# Mutating an antibody against elongation factor Tu

The target was a sequence from Paenibacillaceae elongation factor Tu, possibly a single domain of the protein that delivers aminoacyl-tRNA to the ribosome. The site consisted mostly of strands and loops, mixing hydrophobic side chains with charged ones.

Target sequence: MFELEVKDVFKITGRGYVIAGEITESGAILRNGDTLVNKEDREQKIEVNSIEMLNYGSASRKLNHIGFLTDISDEAAKALVGKRLCKK

Starting antibody Fv: VH: DVQLKQSGSSLVQPSQSLSVTCTVSGFSLTSYAIHWVRQSPGKGLEWLGVISRGGRTDYNAAFISRLSITKDNSKSQVFFKMNSLQARDTAIYYCARDGSPKSATLTMEYWGQGTSVTVSS VL: DIQVTQTPSSLSASLGGKVTITCKTSQDVLKYLAWYQHKPGKGPRLLIHYASTLQPGIPSRFSGSGSGRDYSFSISNLEPEDIATYYCLQYLNLATFGGGTKLEIK

In silico complex, binder last:
Amino acid sequence: MFELEVKDVFKITGRGYVIAGEITESGAILRNGDTLVNKEDREQKIEVNSIEMLNYGSASRKLNHIGFLTDISDEAAKALVGKRLCKK
Amino acid sequence: DVQLKQSGSSLVQPSQSLSVTCTVSGFSLTSYAIHWVRQSPGKGLEWLGVISRGGRTDYNAAFISRLSITKDNSKSQVFFKMNSLQARDTAIYYCARDGSPKSATLTMEYWGQGTSVTVSS
Amino acid sequence: DIQVTQTPSSLSASLGGKVTITCKTSQDVLKYLAWYQHKPGKGPRLLIHYASTLQPGIPSRFSGSGSGRDYSFSISNLEPEDIATYYCLQYLNLATFGGGTKLEIK
């Protein structure tokens, strides 16, 4: 099981959003093309278009932080902050 | 063989509208966003706006009141329209393909040949 | 809107020399900053994206660095074909070009 807690979202012009967060379960590997599910809204599926090890702005950034690009609306992205996304 | 081909140069009277068509090949408009950028003698390069692969648009705030970007995916065409042109709008207008959707960090790499627009009275 | 300040506006340098151009942004752009070369009669050419990633086919004498609000671009071993105007671009939220730097070889 893979699980990520969303810490922030960043709009990338023309592309949608980078979802940045902390890995809370690492039993599975996240890959490009995966689909994540919002634990609080099981019908909401989030496509992983591209995974990047983004600079989160801190020298203390740990191995448990990750970002990925997904093409979603402004409203959907804002609603993800604080949510947990998982892959079965 | 990614290509972006733009409609030709134009002479526009003050207060009239500019229309530029960008026809793309070697990729699908359902996969890539298209940006519009101009180069003017006074300001160099200016980003004007973008249409996403899903058809959503974002515009530079200075142009939002007079700029419209639309597209027809089946014709592989993006349409740029700017209203109320003045002398300061004399520039070369470019369409550009956004970076690959599989890269979180790439940006505009492929550009059209440019459309020279002169606004004169 | 994110403001971008590019300095200097012009440079004059000798062949084989090195130049450095800087861009400062009004807020952190998370390394979503690119560098373009623009020559008369041609479309802009992407040299560097994500602050420091060199595009395929671009010589290694071009380099970029920076984070946060402060970014730098350098050309070493200047060659005649490097005569151009150079621009940075922030592309985190909307997009904003710097004012440009016109490079001349004396």

All structures and effects on binding were computed rather than measured. H: and L: mark the antibody's heavy and light chains, and target residues have no prefix. Numbering runs sequentially along each chain, without an antibody scheme. In each round, a script mutated the best design so far, called the baseline.

## Round 1: H:R56K + H:T105L + L:L94I

The mutations H:R56K + H:T105L + L:L94I were predicted to be harmless but no real help, so the starting design remained the baseline. In CDR-H2, H:K56 lost the arginine's salt bridge to D71, while H:L105 only grazed E52, as threonine had. In CDR-L3, L:I94 lost a backbone hydrogen bond to T13, though new bonds from its neighbors to K11 and T13 may have compensated.

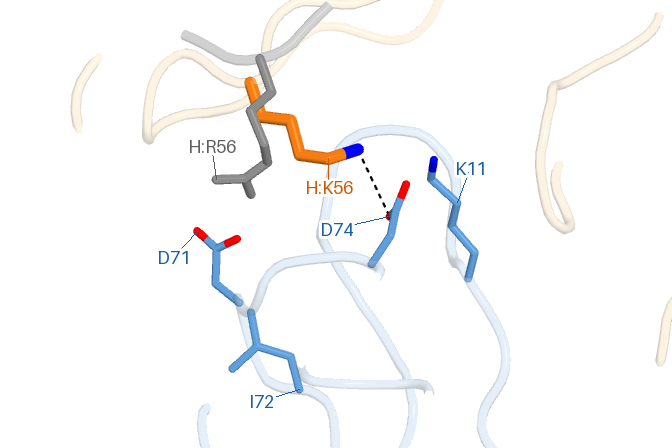
H:R56K near K11, D71 and D74, with the old side chain gray, the new one orange and target residues blue. In every panel, a dashed line is a polar contact in that particular model; the text goes by what most predictions agree on, which may be fewer bonds.

## Round 2: H:R56K + H:K102F

H:R56K + H:K102F was expected to enhance affinity and became the baseline. H:K56 again gave up the D71 bridge. In CDR-H3, H:F102 traded a backbone hydrogen bond to S50 for packing against N49, whose flat amide can suit an aromatic ring. L:Y91 and L:N93 also gained backbone bonds to T13 and K11, respectively. Neither mutation was tested alone.

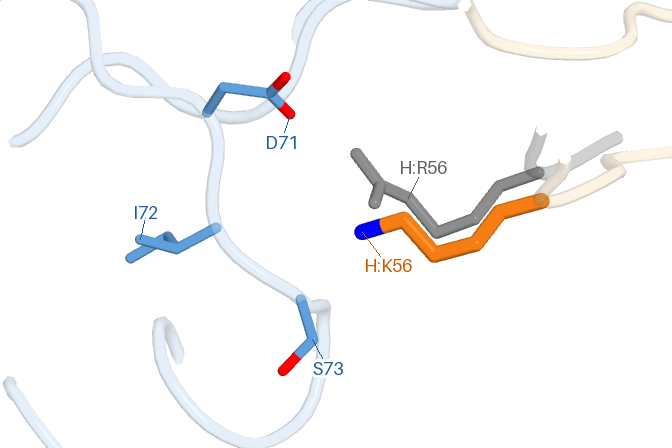
H:R56K beside target residues D71, I72 and S73.

## Round 3: H:R53P + L:L94N

With H:R53P + L:L94N, the antibody was far less likely to bind, by the model, and the baseline stood. H:R53 had formed a salt bridge with D71, and L:L94 a backbone bond to T13. The variant could not be placed reliably, so its contacts were unknown. Proline removes the charge and restricts the backbone, either of which could have mattered.

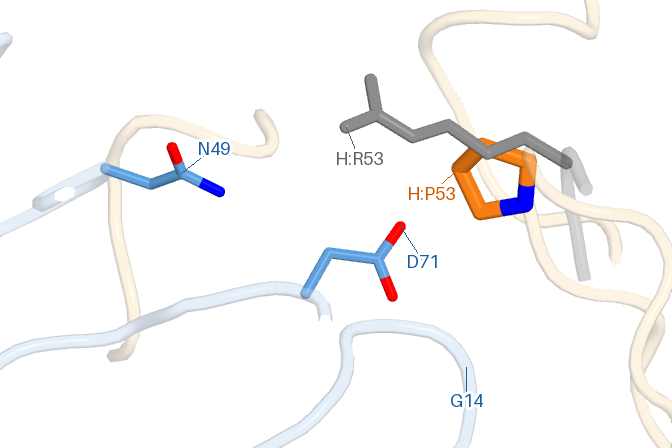
H:R53P with target residues G14, N49 and D71.

## Round 4: L:N93E + L:A95Q

L:N93E + L:A95Q was predicted to weaken binding and was dropped. L:E93 lost the main-chain bond to K11, while L:Q95 merely brushed T13, like the alanine before it. The L:Y91 bond to T13 went too. Despite some new heavy-chain packing, CDR-L3 seemed to fit less well along the target.

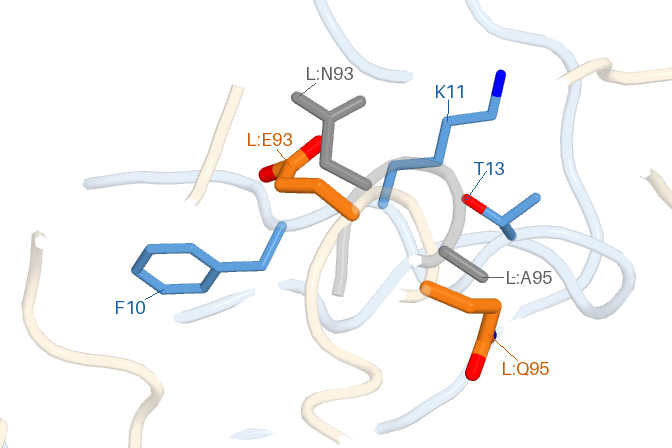
L:N93E + L:A95Q alongside target residues F10, K11 and T13.

## Round 5: H:A33H + H:V50Q + H:A104Y

The model rated H:A33H + H:V50Q + H:A104Y very harmful, leaving the baseline unchanged. H:A33 and H:V50 had rested against G14, and H:A104 against E52 and L69. No dependable complex emerged, perhaps because these close contacts left little room for larger side chains.

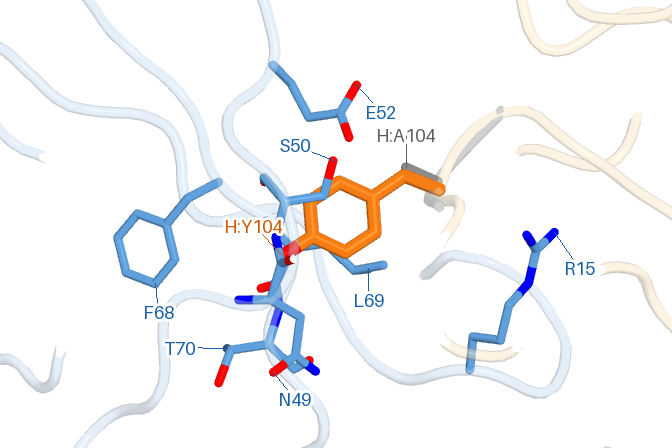
H:A104Y laid onto the baseline's pose, near R15, S50, E52 and L69.

## Round 6: H:G54R + L:L30V + L:L94H

H:G54R + L:L30V + L:L94H was predicted to strengthen binding and was carried forward. Where glycine had made no lasting contact, H:R54 packed against D71 and formed a salt bridge, a natural pairing for an acidic residue. In CDR-L1, L:V30 kept F10 and added packing with Y56. L:H94 preserved the backbone bond to T13. Both added contacts could have contributed.

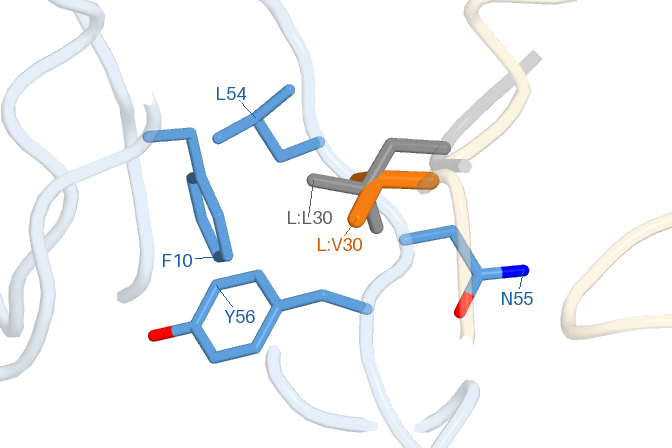
L:L30V among target residues F10, L54, N55 and Y56.

## Round 7: H:S100E + L:Y50M + L:A95F

A large drop in affinity was expected from H:S100E + L:Y50M + L:A95F, which was discarded. The original residues had only skimmed the target: H:S100 at R15, L:Y50 at M53 and L54, and L:A95 at T13. With no trustworthy structure for the variant, those faint contacts did not explain the result.

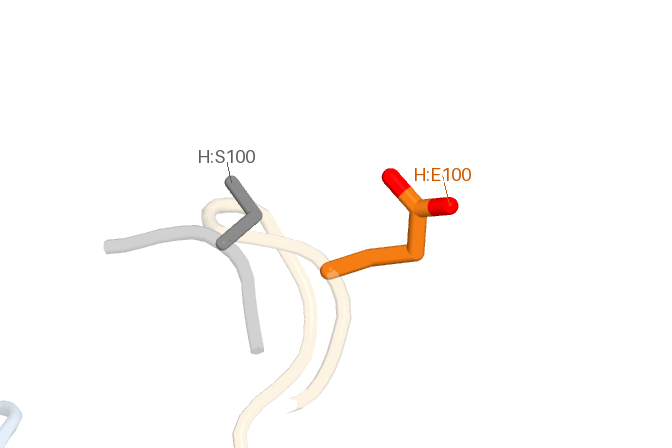
H:S100E, with no target residue close enough to be drawn.

## Round 8: H:H35W + L:Y32F + L:Y50E

H:H35W + L:Y32F + L:Y50E was predicted to weaken binding greatly, so the baseline held. H:W35 still packed against T13 and L:F32 against I12, but L:E50 lost the light contact with M53 and L54. A salt bridge from H:K56 to D74 and the main-chain bond from L:Y91 to T13 also disappeared, suggesting a wider disturbance.

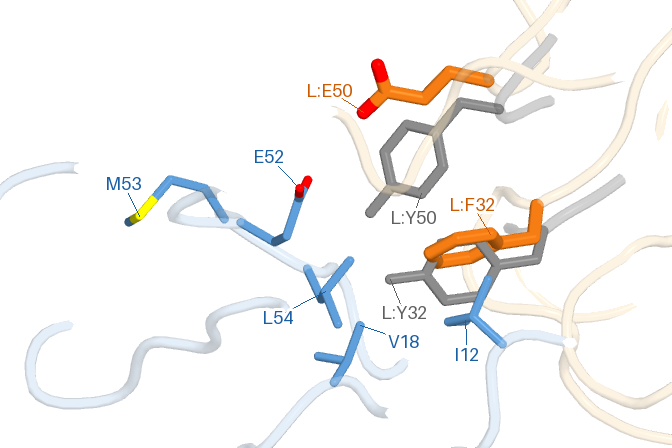
L:Y32F + L:Y50E near target residues I12, E52, M53 and L54.

## Round 9: H:F102Y + L:V30P + L:L92I

Predicted binding hardly moved with H:F102Y + L:V30P + L:L92I, and the set was not kept. H:Y102 retained a backbone bond to S50 but lost N49 packing. L:P30 held F10 without Y56, and L:I92 eased away from F10. L:A95 gained packing against T13, though the contacts did not fully explain why the losses were tolerated.

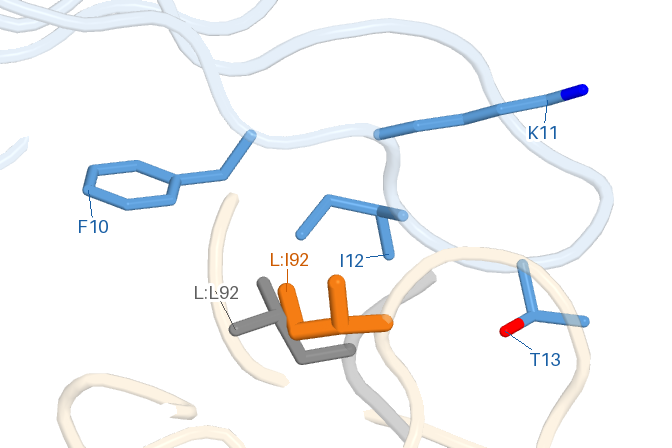
L:L92I beside target residues F10, K11, I12 and T13.

## Round 10: H:A33S + L:K31G + L:L92I

H:A33S + L:K31G + L:L92I made binding more likely, by the model, and set a new baseline. In CDR-H1, H:S33 stayed small enough to pack against G14 while adding a hydrogen bond to its backbone. L:G31 brushed N55, where lysine had made no stable contact, and L:I92 again loosened its contact with F10.

Elsewhere, L:D28 gained packing with Y56, and H:A104 engaged I12 and R15, although backbone bonds from H:F102 and L:H94 were lost. Glycine's flexibility may have helped CDR-L1 settle, but its effect was not isolated.

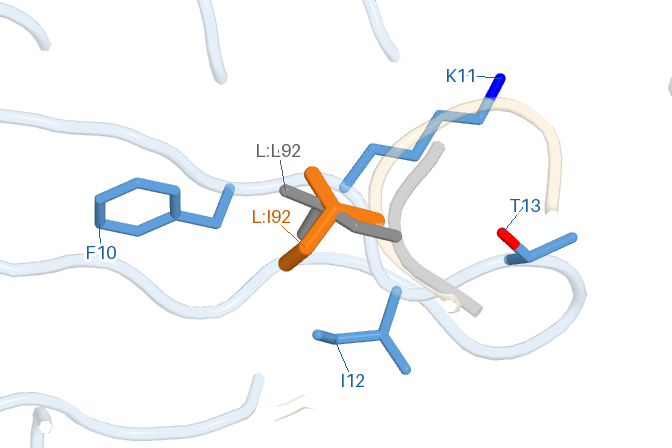
L:L92I with the target stretch from F10 to T13.

## Round 11: H:L106I + L:V30E

H:L106I + L:V30E was expected to reduce affinity and was set aside. H:I106 kept the backbone bond to R15. L:V30 had nestled against F10, L54, N55 and Y56, whereas L:E30 held only F10. A carboxylate probably suited this largely hydrophobic patch poorly. H:A104 also lost its hold on I12 and R15.

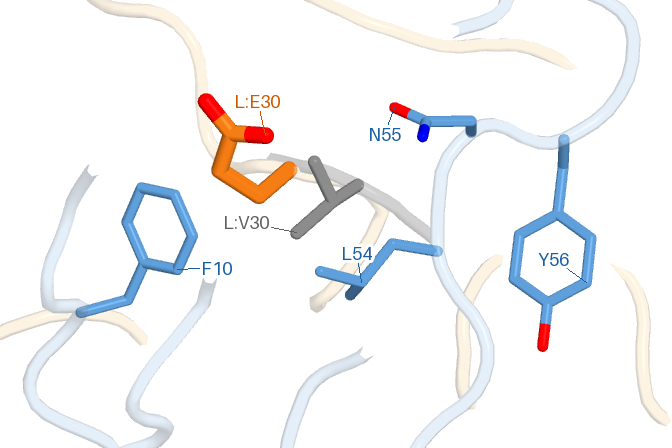
L:V30E among target residues F10, L54, N55 and Y56.

## Round 12: H:S103I + L:Y50R

The pair H:S103I + L:Y50R was predicted to be harmful and was not adopted. H:I103 maintained the backbone bond to R15. In CDR-L2, L:R50 kept the hydrogen bond to the M53 backbone and added a salt bridge with E52. However, H:A104 lost its I12 packing and its bonds to R15 and E52, which may have outweighed the gains.

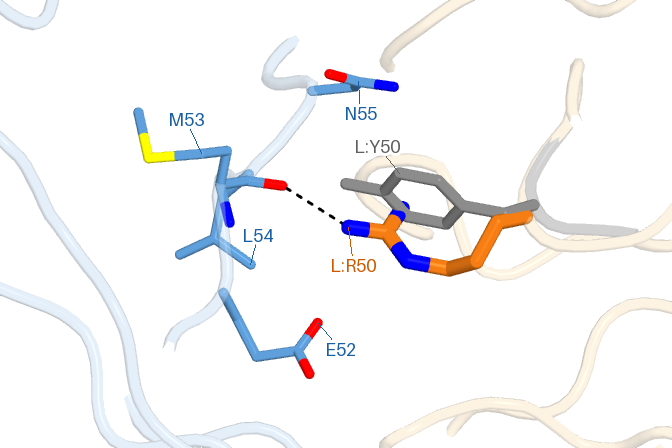
L:Y50R next to target residues E52, M53, L54 and N55.

## Round 13: H:R54Y + H:D98I + L:Y32L

By the model, H:R54Y + H:D98I + L:Y32L was less likely to bind, and the baseline stayed. H:Y54 replaced the D71 salt bridge with a hydrogen bond, and H:I98 replaced the R15 bridge with packing. L:L32 lost the tyrosine's bond to E52 and most of its contact with I12. Poorer charge pairing and looser packing were both plausible causes.

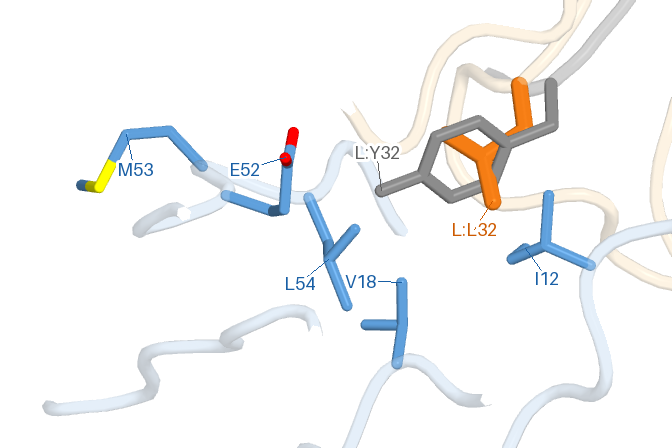
L:Y32L near target residues I12, V18 and E52.

## Round 14: H:R54S + H:P101G + L:D28W

H:R54S + H:P101G + L:D28W was expected to reduce affinity sharply and was left behind. H:S54 no longer reached D71, and H:G101 lost proline's glancing contacts with R15, N49 and L69. L:W28 packed against Y56 and S60 but forfeited a hydrogen bond to the G57 backbone. Lost polar contacts and a floppier CDR-H3 may have shared the blame.

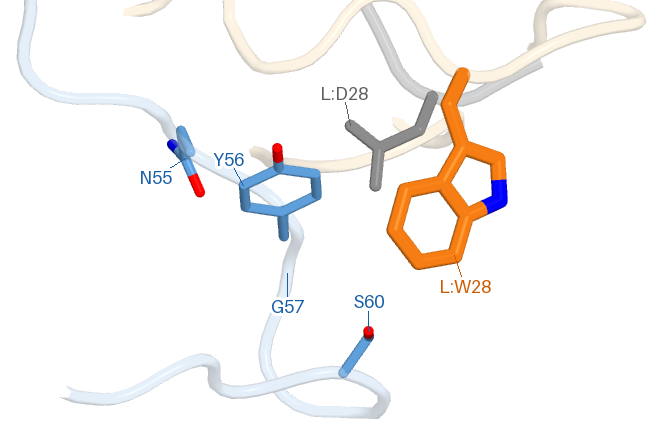
L:D28W with target residues N55, Y56, G57 and S60.

## Round 15: H:R54S + H:S103Y + H:L106F

Much weaker binding was predicted for H:R54S + H:S103Y + H:L106F, which was also rejected. H:R54 had paired with D71, while H:S103 and H:L106 had made backbone bonds to R15. The variant's placement was too uncertain to read contacts from, but it lacked that charge, and its aromatic rings may have crowded CDR-H3.

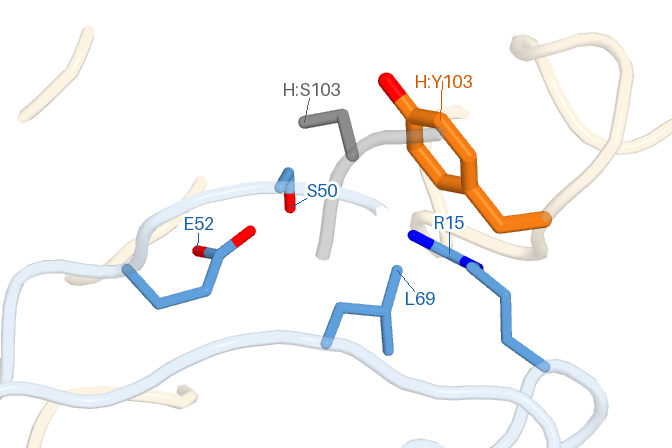
H:S103Y laid onto the baseline's pose, near R15, S50, E52 and L69.

## The resulting design

The best design came from round 10 and carried H:A33S + H:G54R + H:R56K + H:K102F + L:L30V + L:K31G + L:L92I + L:L94H. It was predicted to bind far better than the starting antibody, with a confidently modelled interface.

Final sequence: VH: DVQLKQSGSSLVQPSQSLSVTCTVSGFSLTSYSIHWVRQSPGKGLEWLGVISRRGKTDYNAAFISRLSITKDNSKSQVFFKMNSLQARDTAIYYCARDGSPFSATLTMEYWGQGTSVTVSS VL: DIQVTQTPSSLSASLGGKVTITCKTSQDVVGYLAWYQHKPGKGPRLLIHYASTLQPGIPSRFSGSGSGRDYSFSISNLEPEDIATYYCLQYINHATFGGGTKLEIK

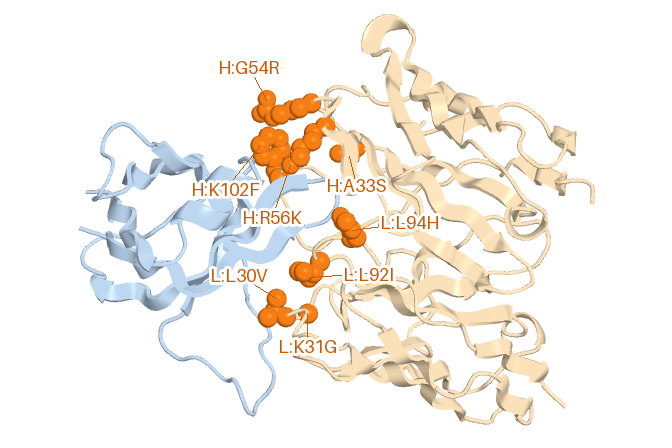
The whole final complex, with the target pale blue, the binder pale orange and side chains that differ from the start as orange spheres.

## What this target wants from a binder

The predictions favored complementary charges: H:R53 and H:R54 at D71, H:K56 at D74, H:D58 at K11, and H:D98 at R15. They also favored a close fit along K11 to R15, with compact side chains at H:S33, H:V50 and H:A104, rings at H:H35 and H:W47 against T13, and backbone hydrogen bonds from both CDR3 loops.

Around that core, the preferred design placed aromatic H:F102 against N49 and nonpolar L:V30 against F10 and Y56, beside flexible L:G31. L:Y32 combined I12 packing with a hydrogen bond to E52, while L:Y50 and L:D28 bonded to the backbone of M53 and G57.

The predictions argued against removing the arginines facing D71, adding bulk near G14 or R15, putting glutamate against the F10 patch, or gaining a salt bridge at the cost of existing contacts. Because mutations always came in groups, each of these preferences remains an inference.